# Fitting a Minibinder to the Sheet of an Archaeal TATA-Box-Binding Protein

An exposed β-sheet poses two chemical problems for a binder. Its edge presents backbone groups that need hydrogen-bond partners, while its face mixes nonpolar side chains with polar ones that are costly to bury unpaired. The target here, an archaeal TATA-box-binding protein, presents both to a 76-residue minibinder.

Target sequence: MAKSQSHDSALGKHIVLHPTYRVVNMVASADLSLELDLYGLARLSYDVDYEPEQFPGAILKIHEPKSALLLFKNGKIICTGARTEADVKRSIDQAIDLIKKYKKQQGKAK

Starting binder: QLKIRFFKLNAPPATTGEGLLAEALEGNLQAYGVPEEEKERIMEKMREYLEDPKNYKEAGEYLEEVIDELERRENQ

Structure prediction before any mutation:
Amino acid sequence: MAKSQSHDSALGKHIVLHPTYRVVNMVASADLSLELDLYGLARLSYDVDYEPEQFPGAILKIHEPKSALLLFKNGKIICTGARTEADVKRSIDQAIDLIKKYKKQQGKAK
Amino acid sequence: QLKIRFFKLNAPPATTGEGLLAEALEGNLQAYGVPEEEKERIMEKMREYLEDPKNYKEAGEYLEEVIDELERRENQ
């Protein structure tokens, strides 16, 4: 009985004897509701890649927690690669800090 | 106020721009509970865009269009 079956527990005879490794990929989206100067952000930070002829958004690499943010000119942000909701929030906060830094530098130029 | 929508995917994080677009679209479709047949059609169209780098701008616009439509459905 336990030996048969194409449809119920054939794989059960191959009991996993150690924990399987699970990739945790928390994806999140947020909307800052403001226009972003992606070229300006890329000039401000080496962690921002912006090649609009190849990709319509900027990619901001977050080193701790490790994650990536996709930034669009219309203010939409997509965070990927985080492990938890808290890590997402910390990653987005870093993007907001960079944006604030850029806007502050623009205000000084006036 | 910043609203954050969270989704978990059963795939390794994307490392390329086109992978990020596909991942973003799939995550949003999952988060909004889109029926699987509709999700499959939408993802197929995105993958068609992503076959050619010349279409990456349009892929991004398609992502935005789909997300906007999902938000409209939720608000109705």
């Amino acid at each position: 009985m336990a030996k048969s079956q194409s449809h119920d527990s054939a794989l059960g005879k191959h009991i996993v004897l150690h924990p399987t490794y699970r990739v945790v990929n928390m994806v999140a989206s947020a909307d800052l509701s403001l226009e972003l100067d992606l070229y300006g952000l890329a000039r401000l930070s080496y962690d921002v890649d912006y090649e609009p002829e190849q990709f319509p958004g900027a990619i901001l690499k977050i080193h701790e927690p490790k994650s990536a943010l996709l930034l669009f000119k219309n203010g939409k942000i997509i965070c990927t690669g985080a492990r938890t909701e808290a890590d997402v929030k910390r990653s987005i906060d870093q993007a907001i800090d960079l944006i604030k830094k850029y806007k502050k530098q623009q205000g000084k130029a006036k | 106020q910043l609203k954050i929508r969270f989704f978990k995917l059963n795939a390794p994080p994307a490392t390329t721009g086109e992978g990020l677009l596909a991942e973003a679209l799939e995550g949003n479709l999952q988060a909004y509970g889109v029926p699987e047949e509709e999700k499959e059609r939408i993802m197929e169209k995105m993958r068609e865009y992503l076959e050619d780098p010349k279409n990456y701008k349009e892929a991004g616009e398609y992502l935005e269009e789909v997300i906007d439509e999902l938000e409209r459905r939720e608000n109705q």

All structures and binding effects described here are computed, not measured.

In the starting design, binder strand 1 pairs with the target's sheet, while binder helices 1 and 3 cover the sheet's face. Each variant makes one replacement in the current lead, meaning the best design so far, and is compared with it.

## Helix 3 and the paired strand

With D68E in place, the binder is predicted to bind about as well as before. Asp68, in helix 3, only grazes target Lys76. Glutamate keeps the negative charge and reaches farther, but it has no well-defined position in the model, so there is no evidence of a firmer ion pair. The starting design remains the current lead.

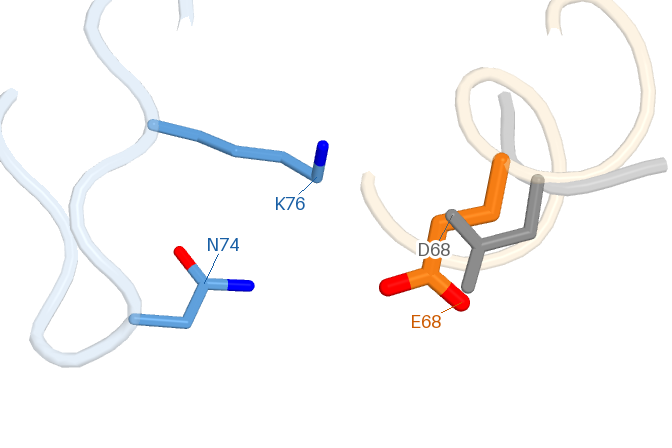
D68E beside target Asn74 and Lys76, with the old side chain in gray, the new one in orange and target residues in blue. Here and below, any dashes link polar atoms that lie close in one sampled model; a bond that most other predictions lack is treated as absent in the text.

For binding to the target, F7Y is predicted to be neutral. Phe7, in strand 1, forms a backbone hydrogen bond with target Val27. Tyrosine keeps that bond and adds packing against target Val27 and Ala28, apparently for no net benefit. The replacement is not kept.

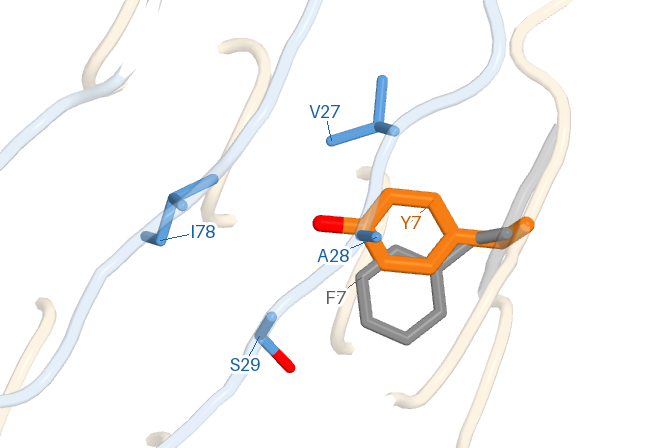
F7Y with target Val27, Ala28, Ser29 and Ile78.

K57H leaves computed binding essentially as it is. Lys57, in helix 3, makes only glancing contact with target Pro56, and histidine cannot be placed with confidence. There is probably little side-chain interaction to lose, and Lys57 stays.

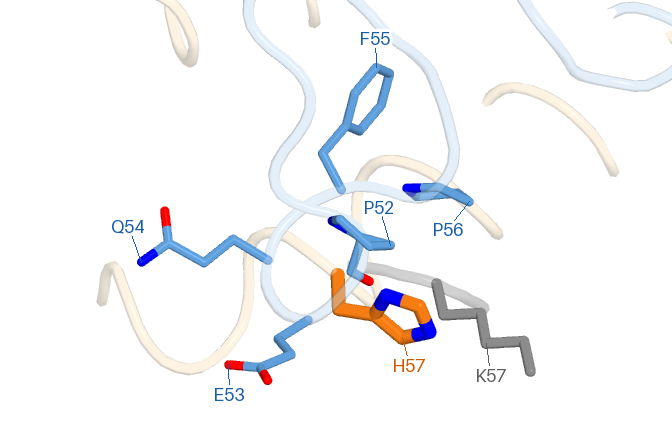
K57H beside the target loop from Pro52 to Pro56.

With Y56V, the binder is expected to bind much the same. Tyr56, also in helix 3, brushes target Gln54 and Pro56, whereas the smaller valine packs against target Gln54 and Phe55. This shift along the loop brings no evident advantage, so the current lead keeps tyrosine.

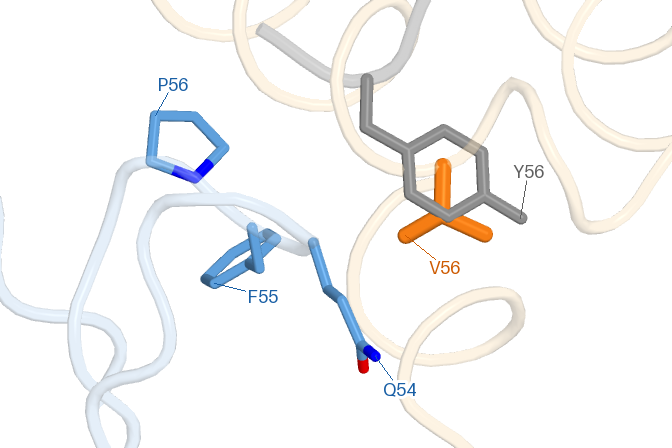
Y56V with target Gln54, Phe55 and Pro56.

L63A is neutral for predicted binding. Leu63, in helix 3, rests against target Phe72, while the position of alanine is uncertain. Shortening a leucine often costs hydrophobic contact, so the tolerance suggests that this contact contributes little in the current lead. Leu63 is retained.

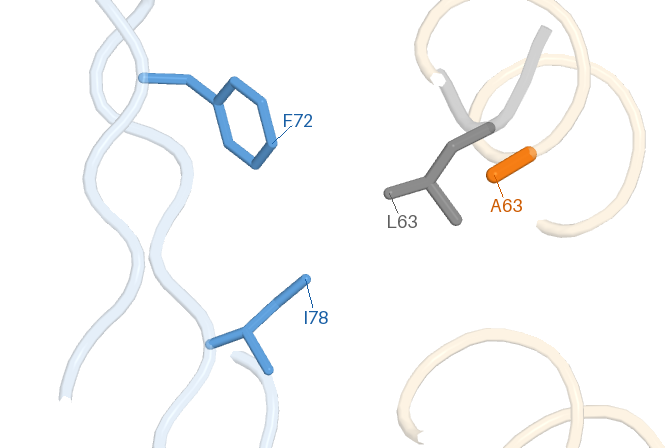
L63A near target Phe72 and Ile78.

The modelled effect of R5K is to leave binding unchanged. Either residue pairs with target Ser29 through its backbone, which may explain why the two are interchangeable in strand 1. Elsewhere, binder Ile67 gains contact with target Ile78, and binder Leu2 loses contact with target Leu32. Arg5 stays.

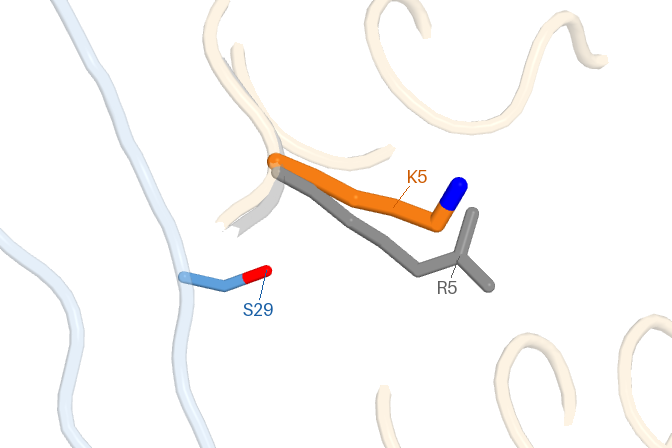
R5K opposite target Ser29.

## The face of the sheet and its margins

With E23D in place, predicted binding is about the same. Glu23, in helix 1, hydrogen-bonds to target Asn25 and packs against target Thr80. The shorter aspartate keeps the hydrogen bond but not the packing, and binder Leu2 loses its contact with target Leu32. Those two packing contacts seem dispensable, but the variant offers no gain and is set aside.

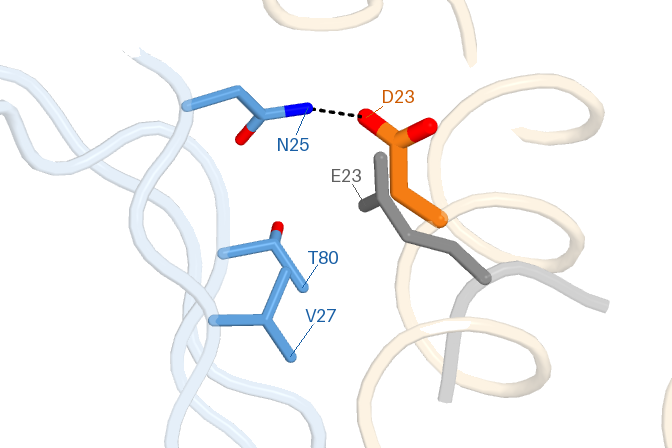
E23D with target Asn25, Val27 and Thr80.

For binding, K8F is predicted to be detrimental. Lys8, in strand 1, lies against target Met26, whereas phenylalanine finds no clear placement. The flexible methylene chain of lysine may fit this surface in a way that a rigid ring cannot. Lys8 is kept.

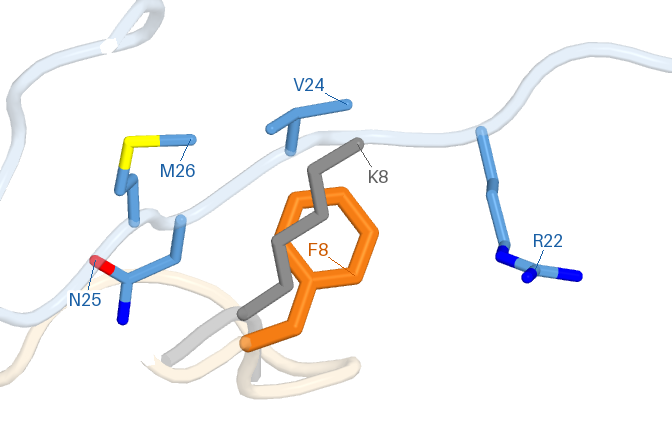
K8F beside target Arg22, Val24, Asn25 and Met26.

E64H leaves modelled binding where it was. Glu64, in helix 3, scarcely reaches target Phe72, while histidine packs against both Phe72 and Lys76 of the target. Binder Tyr56 also gains contact with target Phe55, but binder Glu23 loses its packing on target Thr80. The added contacts yield no net improvement, and Glu64 remains.

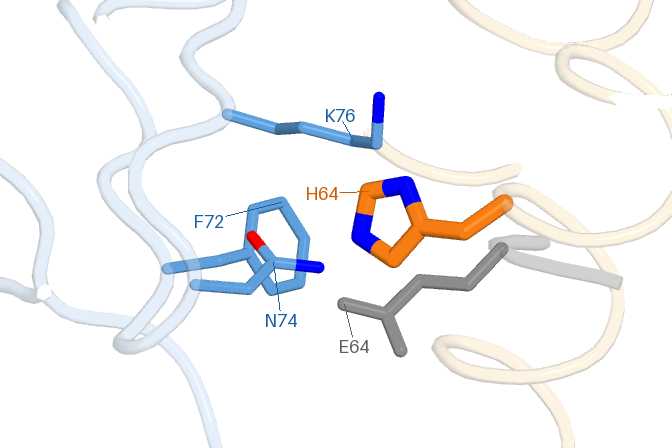
E64H with target Phe72, Asn74 and Lys76.

Carrying L9S, the binder is expected to bind about equally well. Leu9, in strand 1, makes a backbone hydrogen bond with target Asn25 and packs against target Val27. Serine could in principle keep the backbone bond, but its placement is too uncertain for the contacts to explain the result. Leu9 stays.

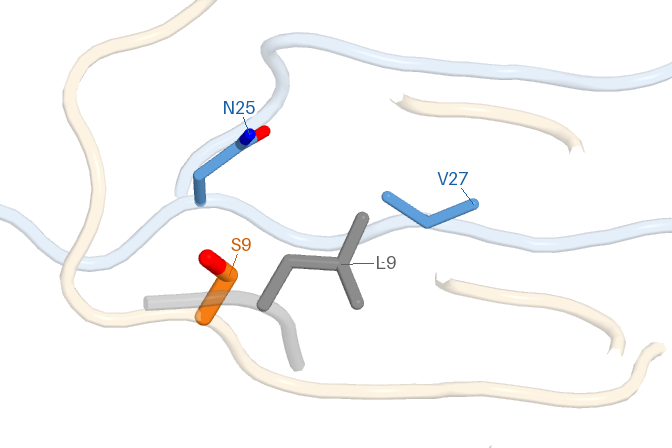
L9S near target Asn25 and Val27.

L20N is detrimental to predicted binding. Leu20, in helix 1, meets target Ile59, and asparagine has no reliably modelled position. Although the two are similar in size, an amide is costly to remove from water and probably suits this nonpolar patch poorly. The starting design is still the current lead.

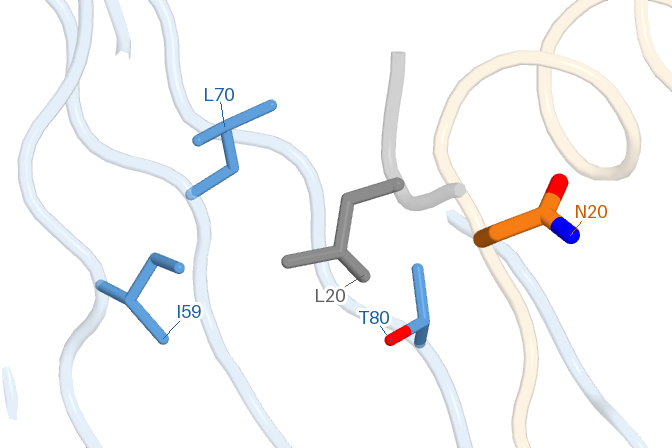
L20N, with the variant superimposed on the earlier design's pose, near target Ile59, Leu70 and Thr80.

## The edge strand and the surface under helix 1

What F7G does to predicted binding is strengthen it greatly. Glycine keeps the backbone hydrogen bond that Phe7 makes with target Val27, and binder Leu63 gains packing against target Ile78. Since phenylalanine and tyrosine perform alike here, one reading is that either ring keeps the binder from settling closely onto the sheet. The greater backbone freedom of glycine could also contribute. This variant becomes the current lead.

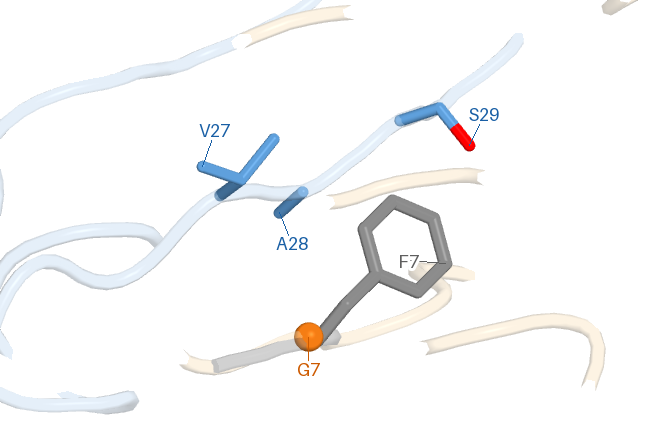
F7G opposite target Val27, Ala28 and Ser29.

With G17L added, the binder is predicted to bind far better. Gly17, in helix 1, has no consistent contact with the target, whereas leucine packs against target Phe55. Covering that ring probably outweighs the lost contact between binder Pro13 and target Asn25, and leucine may also stabilize the helix. The current lead now carries F7G+G17L.

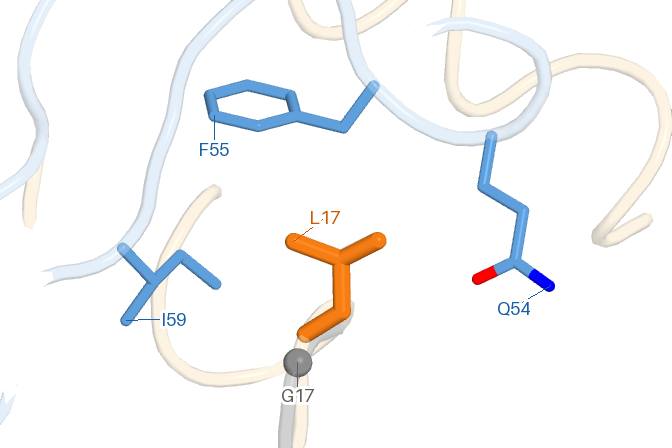
G17L with target Gln54, Phe55 and Ile59.

Against this lead, F6M is computed to be neutral for binding. Phe6, in strand 1, sits between Met26 and Ala28 of the target's strand and Glu85 and Val88 of its helix. Methionine keeps these contacts and also reaches target Lys89, suggesting that either large nonpolar side chain can fill the space. Phe6 is retained.

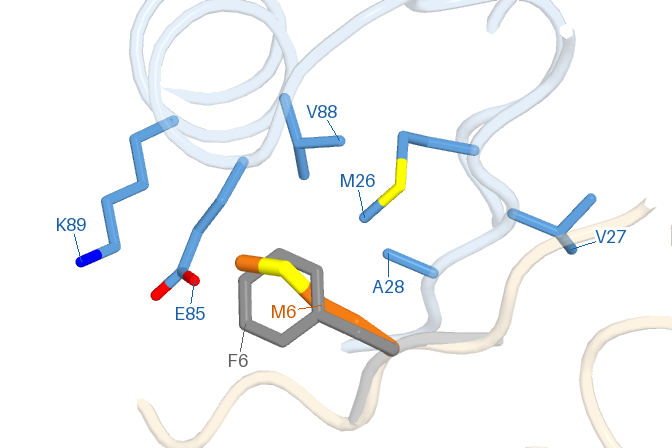
F6M among target Met26, Val27, Ala28, Glu85, Val88 and Lys89.

The predicted effect of N28W is to weaken binding greatly. In the current lead, Asn28 of helix 1 hydrogen-bonds to target Ser29. Tryptophan exchanges that bond for packing against target Ser29, Lys76 and Ile78. Binder Pro13 and Ile67 gain contacts with target Asn25 and Lys76, respectively, but binder Lys8 loses its packing on target Met26 and binder Asp68 loses a salt bridge to target Lys76. The bulky indole probably shifts the interface at the expense of well-matched polar pairs. Asn28 stays.

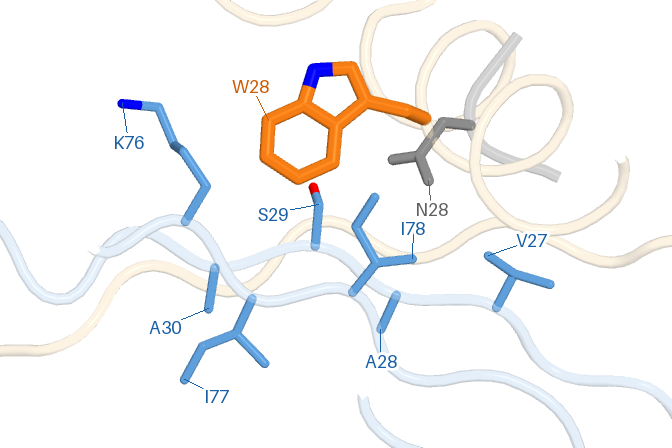
N28W beside target Val27 to Ala30 and Lys76 to Ile78.

With L21I in place, the binder is predicted to bind better. Both leucine and isoleucine pack against target Phe55 from helix 1. The difference appears nearby, where binder Leu17 takes over from binder Leu20 in contacting target Ile59. The β-branched side chain may adjust how the helix sits, although the contacts alone do not establish why this helps. The replacement is carried forward.

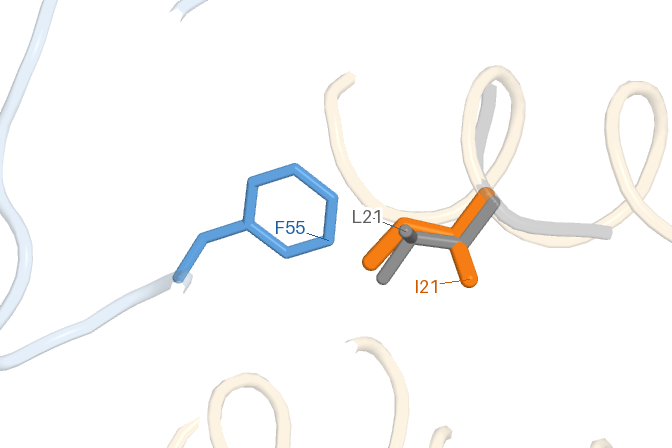
L21I against target Phe55.

## The interface as a whole

The best design is F7G+G17L+L21I. Its interface is modelled with confidence, and it is predicted to bind far better than the starting design.

Final binder: QLKIRFGKLNAPPATTLEGLIAEALEGNLQAYGVPEEEKERIMEKMREYLEDPKNYKEAGEYLEEVIDELERRENQ

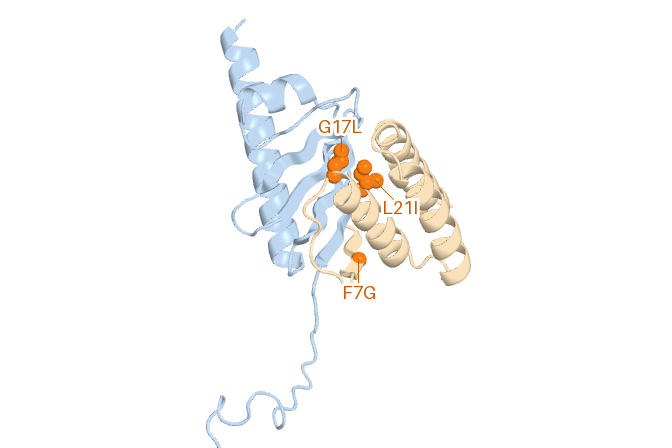
The final complex, with the target in pale blue, the binder in pale orange and the side chains that differ from the start as orange spheres.

Along the edge of the sheet, the predictions favor backbone pairing of binder positions 5, 7 and 9 with target Ser29, Val27 and Asn25. Glycine is strongly preferred to an aromatic residue at position 7. Position 6 accepts phenylalanine or methionine between the target's strand and helix, and position 8 does better with flexible lysine than with phenylalanine against target Met26.

On the face, they favor aliphatic side chains from helix 1 around target Phe55 and Ile59, namely leucine at 17 and isoleucine at 21, together with a small hydrogen-bonding residue at 28 for target Ser29. Helix 3 reaches target Gln54, Phe72, Lys76 and Ile78 in the final model, but tolerates each single replacement tried in the starting design. The choices that the predictions disfavor are rings at binder positions 7 and 8, glycine at 17, a polar amide in place of leucine at 20, and a bulky aromatic at 28, even though it adds packing contacts.